The target is DsrE, a bacterial protein associated with sulfur metabolism. The site is formed mostly by helices, with contributions from nearby strands and loops.

Target sequence: MVKVQEPVKESFVILCASGFDHVARAKSALMFAALAAAAEYHTVVYCIQQGVDIMVRGAIQEYEKEHPSKPSLSQRLKEALDEGVEILCCSQTMENKGLTEEDLIEGARVSGAMTLIDITVDAKGVLCF

The starting design is a minibinder of 63 residues: SKERSLEAKEAFLKFAMQFFQALMDGNFGNFDELSDAEWEKIMEEHWPDFQEFAQKLLERRKS

Predicted structure:
């Protein structure tokens, strides 16, 4: 009996360049990521530029002290993480900002440009915010 | 199941298409210069339709 290989879960990539400079866009990035994951895509948010800033431990909480909103950025992030969204932060952006992986929230990790190339080549879709 | 997965993916793609269509149909100035307020206005104008599809997608996954 020949076993049919189980299909690899299709993937979707959200490239997030927006952070506290464009919070509405960052919220949209996380919303689409959560929805893609809920639709059973293996979903990655790849953060560059200001998008890395929202993944720094405590940063959203500090921002929201001065900028309450509904839905909040913290709510969108929680929804994405609860759906299993993988969060990667660009290593070059991290270096430029003087950040290390220890500075990031538990759900995010550092990743290089080759990983970005690999995931976008295999993705069924890519959306940029 | 395969049918549930395909329905969920179709719903997601329909939401993404509606959002993208709203951005394409908008009469914006320089796209790179959209402010947070302008972006949020676009989301608010289309949010009732978006929210309905998004809620159904998330409820379907939980059940």
């Amino acid at each position: 009996m020949v076993k049919v290989q189980e299909p690899v879960k299709e993937s979707f990539v959200i490239l997030c360049a927006s952070g506290f400079d464009h919070v509405a866009r960052a919220k949209s990035a996380l919303m689409f990521a959560a929805l893609a994951a809920a639709a059973e895509y293996h979903t990655v948010v790849y953060c560059i530029q200001q998008g890395v800033d929202i993944m720094v431990r405590g940063a959203i909480q500090e921002y929201e002290k001065e900028h309450p909103s509904k839905p909040s950025l913290s709510q969108r992030l929680k929804e994405a993480l609860d759906e299993g969204v993988e969060i990667l932060c660009c290593s070059q952006t991290m270096e430029n900002k003087g950040l290390t992986e220890e500075d990031l929230i538990e759900g995010a990790r550092v990743s290089g440009a080759m990983t970005l190339i690999d995931i976008t080549v295999d993705a069924k879709g890519v959306l940029c915010f | 199941s395969k049918e549930r997965s395909l329905e969920a993916k179709e719903a997601f793609l329909k939401f993404a298409m509606q959002f993208f269509q709203a951005l394409m149909d908008g009469n914006f100035g320089n796209f790179d210069e959209l402010s947070d307020a302008e972006w949020e206005k676009i989301m608010e104008e289309h949010w009732p339709d978006f929210q309905e599809f998004a809620q159904k997608l998330l409820e379907r996954r939980k059940s």

All structures and outcomes here are computed predictions, untested by experiment. Each variant is made from the template, meaning the best design so far, and compared with it. Residues belong to the binder unless marked as the target's.

The starting design has no reliable placement on the target, so its contacts are unknown. Is predicted binding weaker or stronger with Trp39 to Val in helix 2 and Leu57 to Val in helix 3?

Result: Weaker. Both side chains shrink, but the placement stays uncertain and offers no explanation.

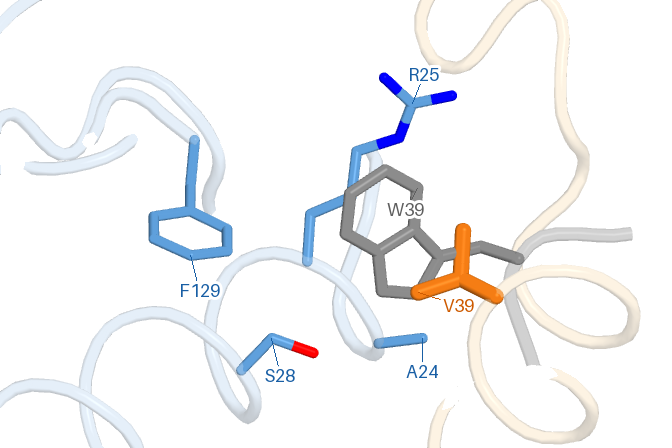
Trp39 to Val beside target Ala24, Arg25, Ser28 and Phe129, with the old side chain gray, the new one orange and target residues blue. In every panel, a dashed line is a polar contact in that particular model; the description keeps to bonds found in a majority of the models.

Is the combination of Lys9 to Pro in helix 1, Leu34 to Tyr in a loop and Trp39 to Ser an improvement or a regression?

Result: A predicted regression, again without a dependable pose. Proline may disturb helix 1, though its effect is not isolated.

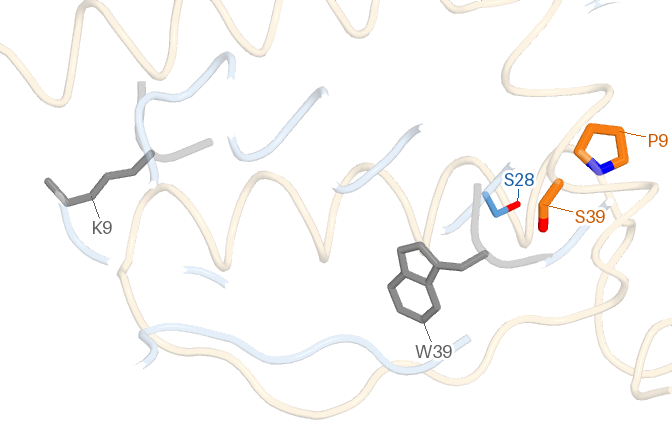
Trp39 to Ser and Lys9 to Pro with target Ser28, the old binder overlaid on the new pose.

Do Leu34 to Phe in the loop and Phe50 to Ala in helix 3 improve on the template?

Result: No, the prediction is a step backward. One aromatic ring is added and another removed, with no trustworthy contacts to interpret.

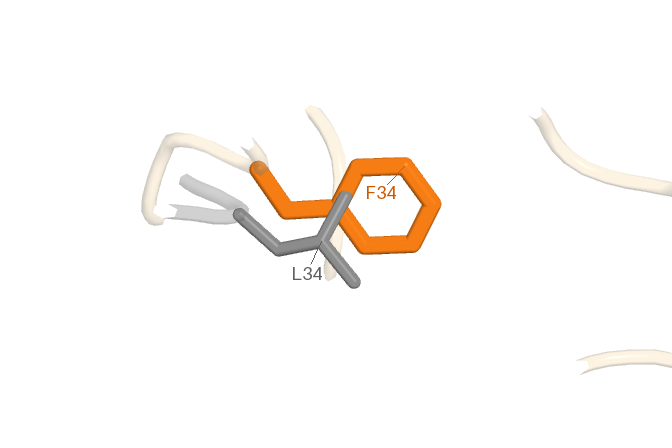
Leu34 to Phe, the old binder overlaid on the new pose, with no target residue close enough to draw.

Do Ser5 to Trp in helix 1 and Trp39 to Glu reduce affinity?

Result: Yes, predicted affinity seems to decrease. The binder still has no settled position, so the cause is unclear.

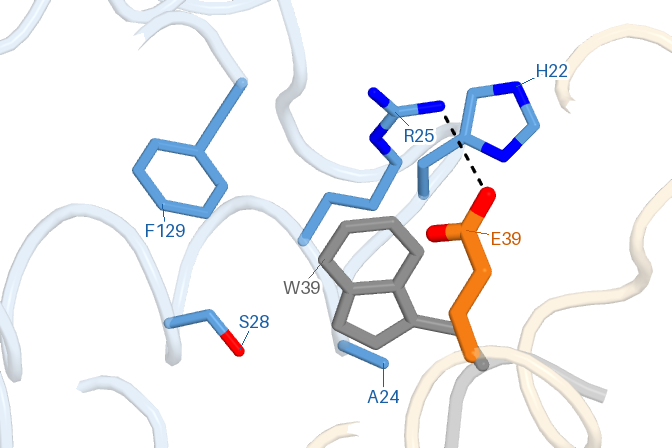
Trp39 to Glu beside target His22, Ala24, Arg25, Ser28 and Phe129.

What is the expected effect of Met43 to Glu in helix 2, Trp47 to Met in the following loop and Ala54 to Leu in helix 3?

Result: Binding is expected to improve greatly, and this variant becomes the template. A definite pose emerges, in which Leu54 rests against target Leu35, Glu43 grazes target Ser28 and Met31, and Met47 makes no lasting contact. The larger leucine plausibly fills out a hydrophobic interface, but the three replacements share the credit.

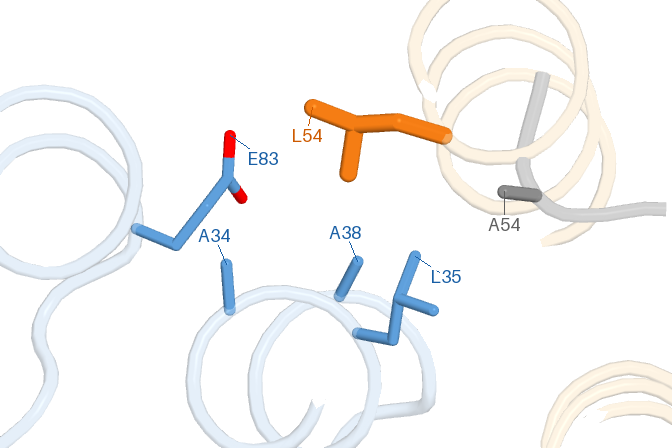
Ala54 to Leu near target Ala34, Leu35, Ala38 and Glu83, the old binder overlaid on the new pose.

In helix 1, Ala16 touches target Phe32, and Phe20 lies against target Phe32, Leu127 and Phe129. The Leu34 backbone hydrogen-bonds to target Arg25. Is binding weaker or stronger with Ala16 to Leu, Phe20 to Ile and Leu34 to Ile?

Result: Weaker, as modelled. Leu16 reaches target Phe32 and Leu127, and Ile34 keeps the backbone bond, but Ile20 has no stable contact and Phe15 loses target Met31. The extra bulk at position 16 probably cannot make up for the missing ring.

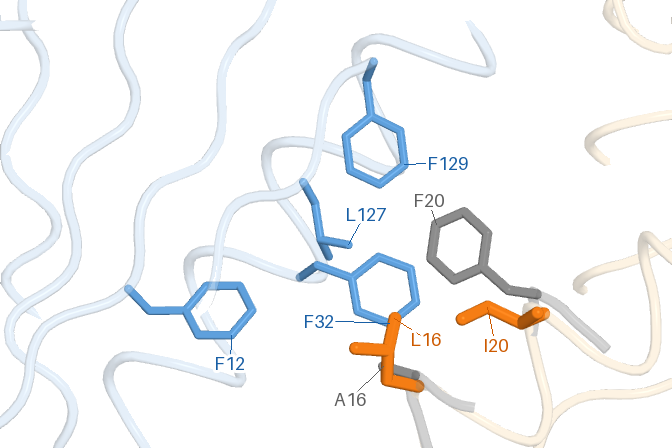
Ala16 to Leu and Phe20 to Ile among target Phe12, Phe32, Leu127 and Phe129.

Ala8 in helix 1 touches target Ala39, while the backbone of loop residue Phe31 bonds to target Arg25. Do Ala8 to Leu and Phe31 to Ile bring an improvement or a regression?

Result: A large predicted improvement, and both enter the template. Leu8 covers target Ala39 and Glu40, and Ile31 retains the backbone bond. Binder Phe12 gains target Phe32, while Leu57 loses target Leu35. Leucine's longer reach may extend the interface, although Ile31 could also contribute.

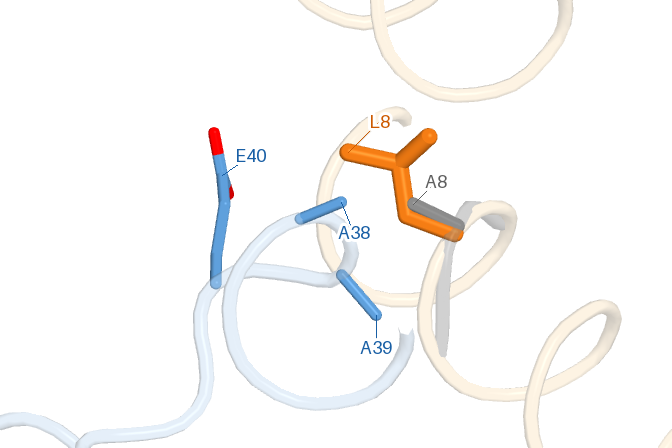
Ala8 to Leu beside target Ala38, Ala39 and Glu40.

Gln18 in helix 1 has no regular target partner. Asp36 in helix 2 touches target His22 and hydrogen-bonds to the backbone of target Val23 and Ala24. Trp39 nestles among target Ala24, Arg25, Ser28 and Phe129, hydrogen-bonding to the serine. Do Gln18 to Asp, Asp36 to Asn and Trp39 to Val improve on the template?

Result: No, a large step backward is predicted. Asp18 stays unengaged, Asn36 bonds only to target Ala24, and Val39 touches only that alanine. Both loop backbone bonds to target Arg25 disappear, though Asp32 forms a salt bridge to it. Losing tryptophan's broad ring and hydrogen bond is the likeliest cost.

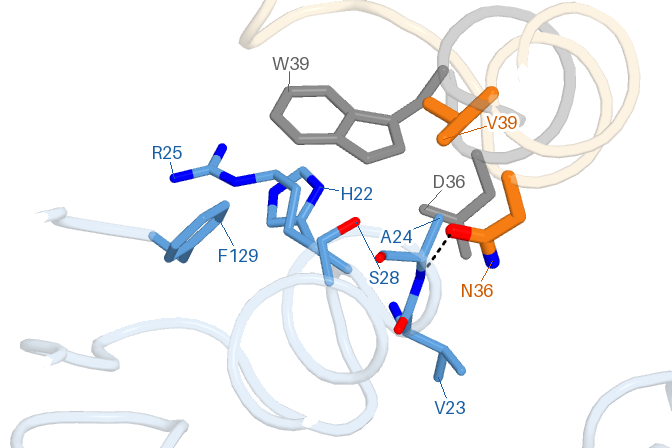
Asp36 to Asn and Trp39 to Val with target His22, Val23, Ala24, Arg25, Ser28 and Phe129.

In the template, loop residue Asp32 only brushes target Arg25, which Trp39 presses against. Do Asp32 to Glu and Trp39 to Val reduce affinity?

Result: Yes, computed affinity seems to fall sharply, and the pose becomes uncertain. Since Glu preserves the charge of Asp, suspicion again falls on removing tryptophan.

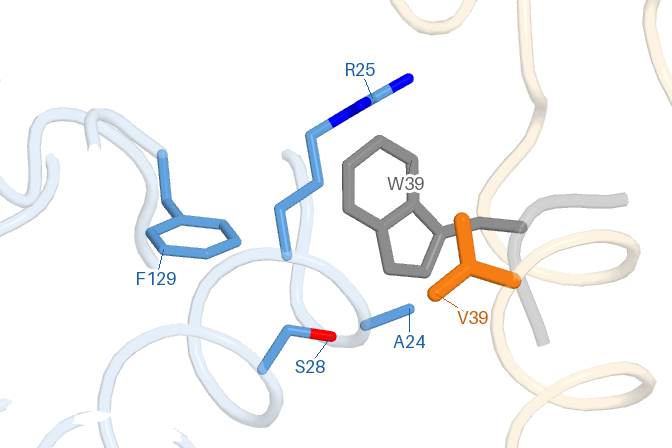
Trp39 to Val beside target Ala24, Arg25, Ser28 and Phe129.

Binder Phe12 in helix 1 sits among the target's Phe12, Phe32, Leu35, Ala36, Ala39 and Tyr41, while Phe20 covers the adjoining hydrophobic patch. What should we expect from Phe12 to Val and Phe20 to Lys?

Result: Binding is expected to diminish greatly. Val12 misses both target phenylalanines, and Lys20 finds no lasting partner. A new salt bridge from Lys9 to target Glu10 does not compensate, suggesting that this surface needs large nonpolar side chains.

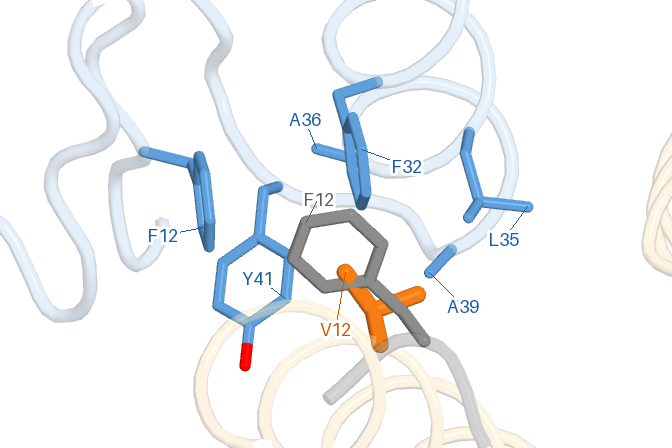
Phe12 to Val among target Phe12, Phe32, Leu35, Ala36, Ala39 and Tyr41.

Leu6 in helix 1 makes no consistent contact, Asp36 bonds to the target backbone, and Phe50 meets target Met31, Leu35, Arg76 and Glu79. Is binding weaker or stronger with Leu6 to Arg, Asp36 to Asn and Phe50 to Val?

Result: Neither; predicted binding is about equal, and the template stays. Arg6 remains unengaged, Asn36 preserves both hydrogen bonds, and Val50 keeps target Met31 and Arg76. A salt bridge from Asp32 to target Arg25 may offset the loop's lost backbone bonds to that arginine.

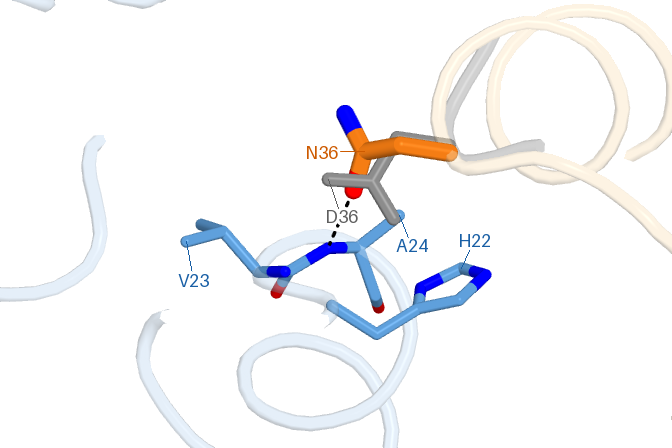
Asp36 to Asn beside target His22, Val23 and Ala24.

Leu13 in helix 1 skims target Phe12 and Tyr41, and Asp36 lies against target His22 and Ala24. Is Leu13 to Ile with Asp36 to Asn an improvement or a regression?

Result: A predicted regression. Ile13 has no persistent contact. Asn36 keeps its partners, but the loop trades two backbone bonds to target Arg25 for one to target His22. That shift, with no new salt bridge, may explain the decline.

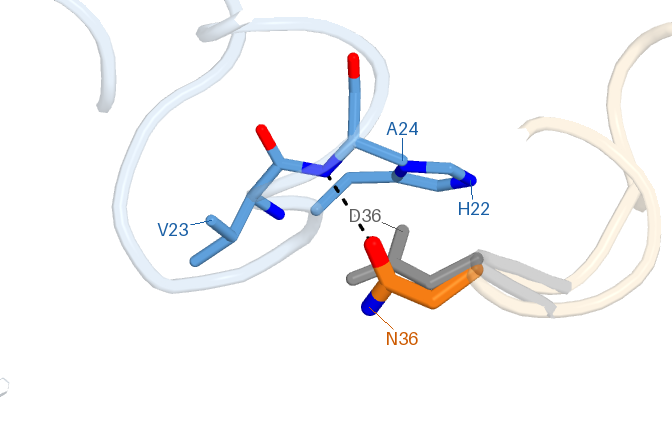
Asp36 to Asn with target His22, Val23 and Ala24.

Ser5 hydrogen-bonds to target Glu40, Phe15 in helix 1 contacts target Met31, Phe32 and Leu35, and Trp39 bonds to target Ser28. Do Ser5 to Thr, Phe15 to Leu and Trp39 to Val improve on the template?

Result: No, predicted binding is far poorer, with no reliable placement. Removing two aromatic rings probably sacrifices too much packing.

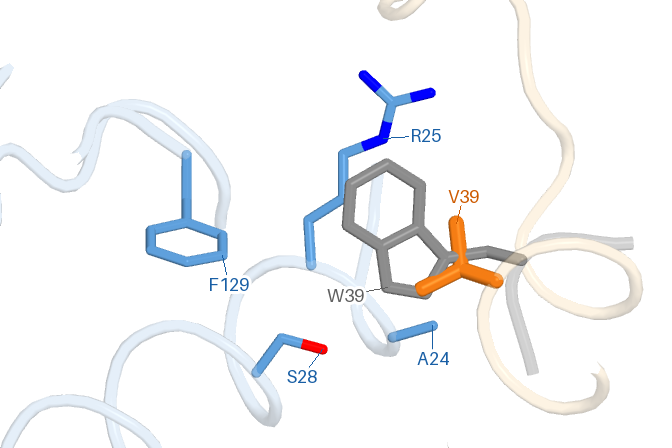
Trp39 to Val with target Ala24, Arg25, Ser28 and Phe129.

Lys9 touches target Tyr41 and bonds to the backbone of target Ala39, while loop residue Glu33 has no fixed partner. Arg61 in helix 3 bonds to the backbone of target Ala37 and Ala38 and forms a salt bridge with target Glu83. Do Lys9 to Arg, Glu33 to Leu and Arg61 to Glu reduce affinity?

Result: Yes, modelled affinity seems to drop steeply. Arg9 keeps lysine's contacts and adds bonds to target Glu10 and Glu40, and Leu33 remains unengaged. Glu61 loses arginine's bonds and puts a negative charge near target Glu83, making it the likely cause.

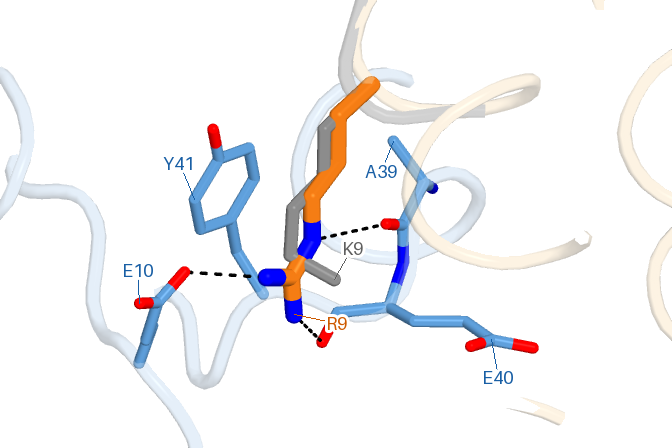
Lys9 to Arg near target Glu10, Ala39, Glu40 and Tyr41.

Leu13 lightly touches the target, Ile31 bonds to target Arg25, and Arg61 pairs with target Glu83. What is the expected effect of Leu13 to Pro, Ile31 to Asn and Arg61 to Gln?

Result: Binding is expected to weaken greatly, and no clear pose remains. Proline may break helix 1, and neutral glutamine cannot supply the salt bridge.

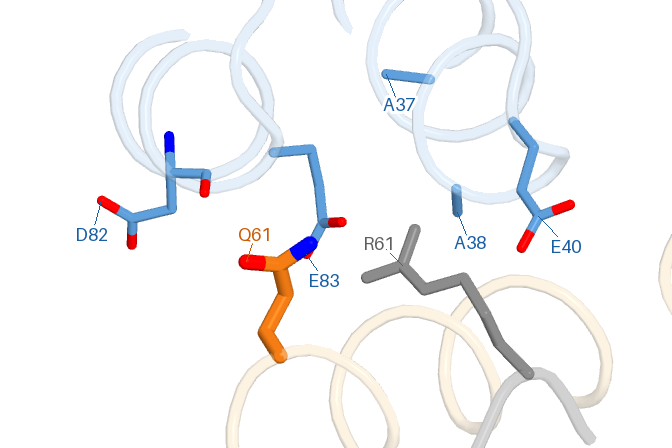
Arg61 to Gln near target Ala37, Ala38, Glu40, Asp82 and Glu83, the variant overlaid on the template's pose.

Lys9 and Leu13 both lie by target Tyr41, and Trp39 sits against target Ser28 and Phe129. Is binding weaker or stronger with Lys9 to Val, Leu13 to Met and Trp39 to Gln?

Result: Much weaker in the prediction, with an unresolved placement. Glutamine can donate a hydrogen bond but probably cannot replace tryptophan's flat surface; the other replacements may add to the loss.

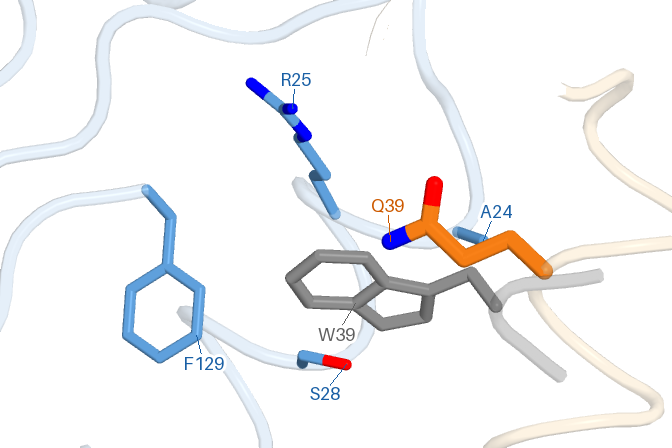
Trp39 to Gln beside target Ala24, Arg25, Ser28 and Phe129.

Phe15 spans target Met31, Phe32 and Leu35, and Asp36 holds the backbone of target Val23 and Ala24. Is Phe15 to Leu with Asp36 to Asn an improvement or a regression?

Result: A regression in computed binding. Leu15 only grazes target Phe32 and Leu35, and Phe20 loses target Phe32. Asn36 keeps its bonds, but the loop again shifts from target Arg25 to target His22. Both the looser packing and the shift may matter.

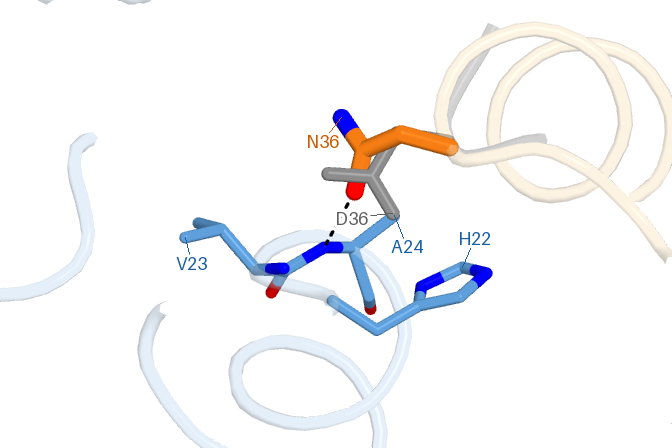
Asp36 to Asn near target His22, Val23 and Ala24.

Arg4 in helix 1 brushes target Glu40, while Lys9 and Asp36 bond to the target backbone. Do Arg4 to Tyr, Lys9 to His and Asp36 to Gln improve on the template?

Result: No, a major setback is predicted. Tyr4 makes no lasting contact, while His9 and Gln36 retain the backbone bonds. Leu34 switches from target Arg25 to target His22, and binder Glu40 loses its salt bridge to target Lys27. The longer glutamine may displace helix 2, though the contacts do not fully explain so large a loss.

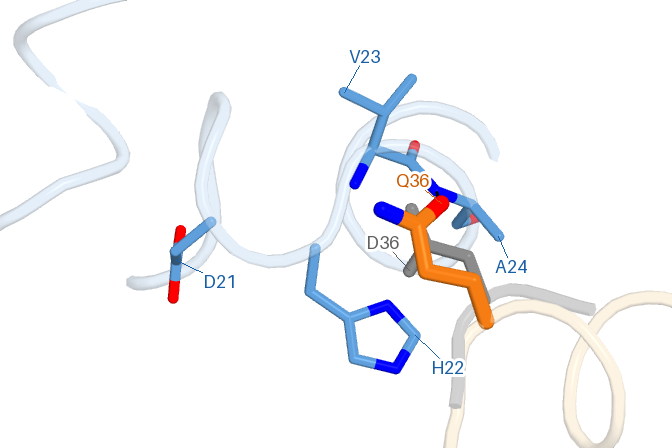
Asp36 to Gln beside target Asp21, His22, Val23 and Ala24.

The best design overall carries Ala8 to Leu, Phe31 to Ile, Met43 to Glu, Trp47 to Met and Ala54 to Leu. Its interface is confidently modelled, and its predicted binding is far better than that of the starting design.

Final sequence: SKERSLELKEAFLKFAMQFFQALMDGNFGNIDELSDAEWEKIEEEHMPDFQEFLQKLLERRKS

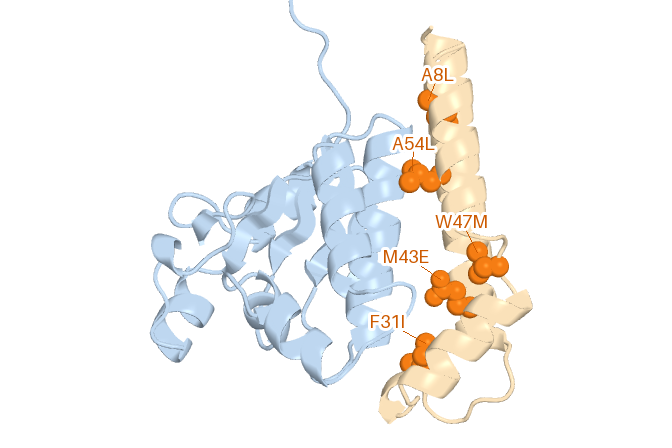
The final complex, with the target pale blue, the binder pale orange and side chains that differ from the start as orange spheres.

The predictions favor a binder that covers the hydrophobic surface around target Met31, Phe32, Leu35 and Phe129 with aromatic rings at positions 12, 15 and 20, and with tryptophan at 39, which also hydrogen-bonds to target Ser28. Leucines at 8 and 54 extend the packing, although each arrives with other replacements. Around this core, the predictions favor Arg61 facing target Glu83 and a short polar residue, preferably Asp36, at the backbone of target Val23 and Ala24.

Position 50 appears more tolerant, accepting valine in one combination. The predictions argue against shrinking the core aromatics, putting a charge at position 20, placing an acid beside target Glu83 or introducing proline into helix 1.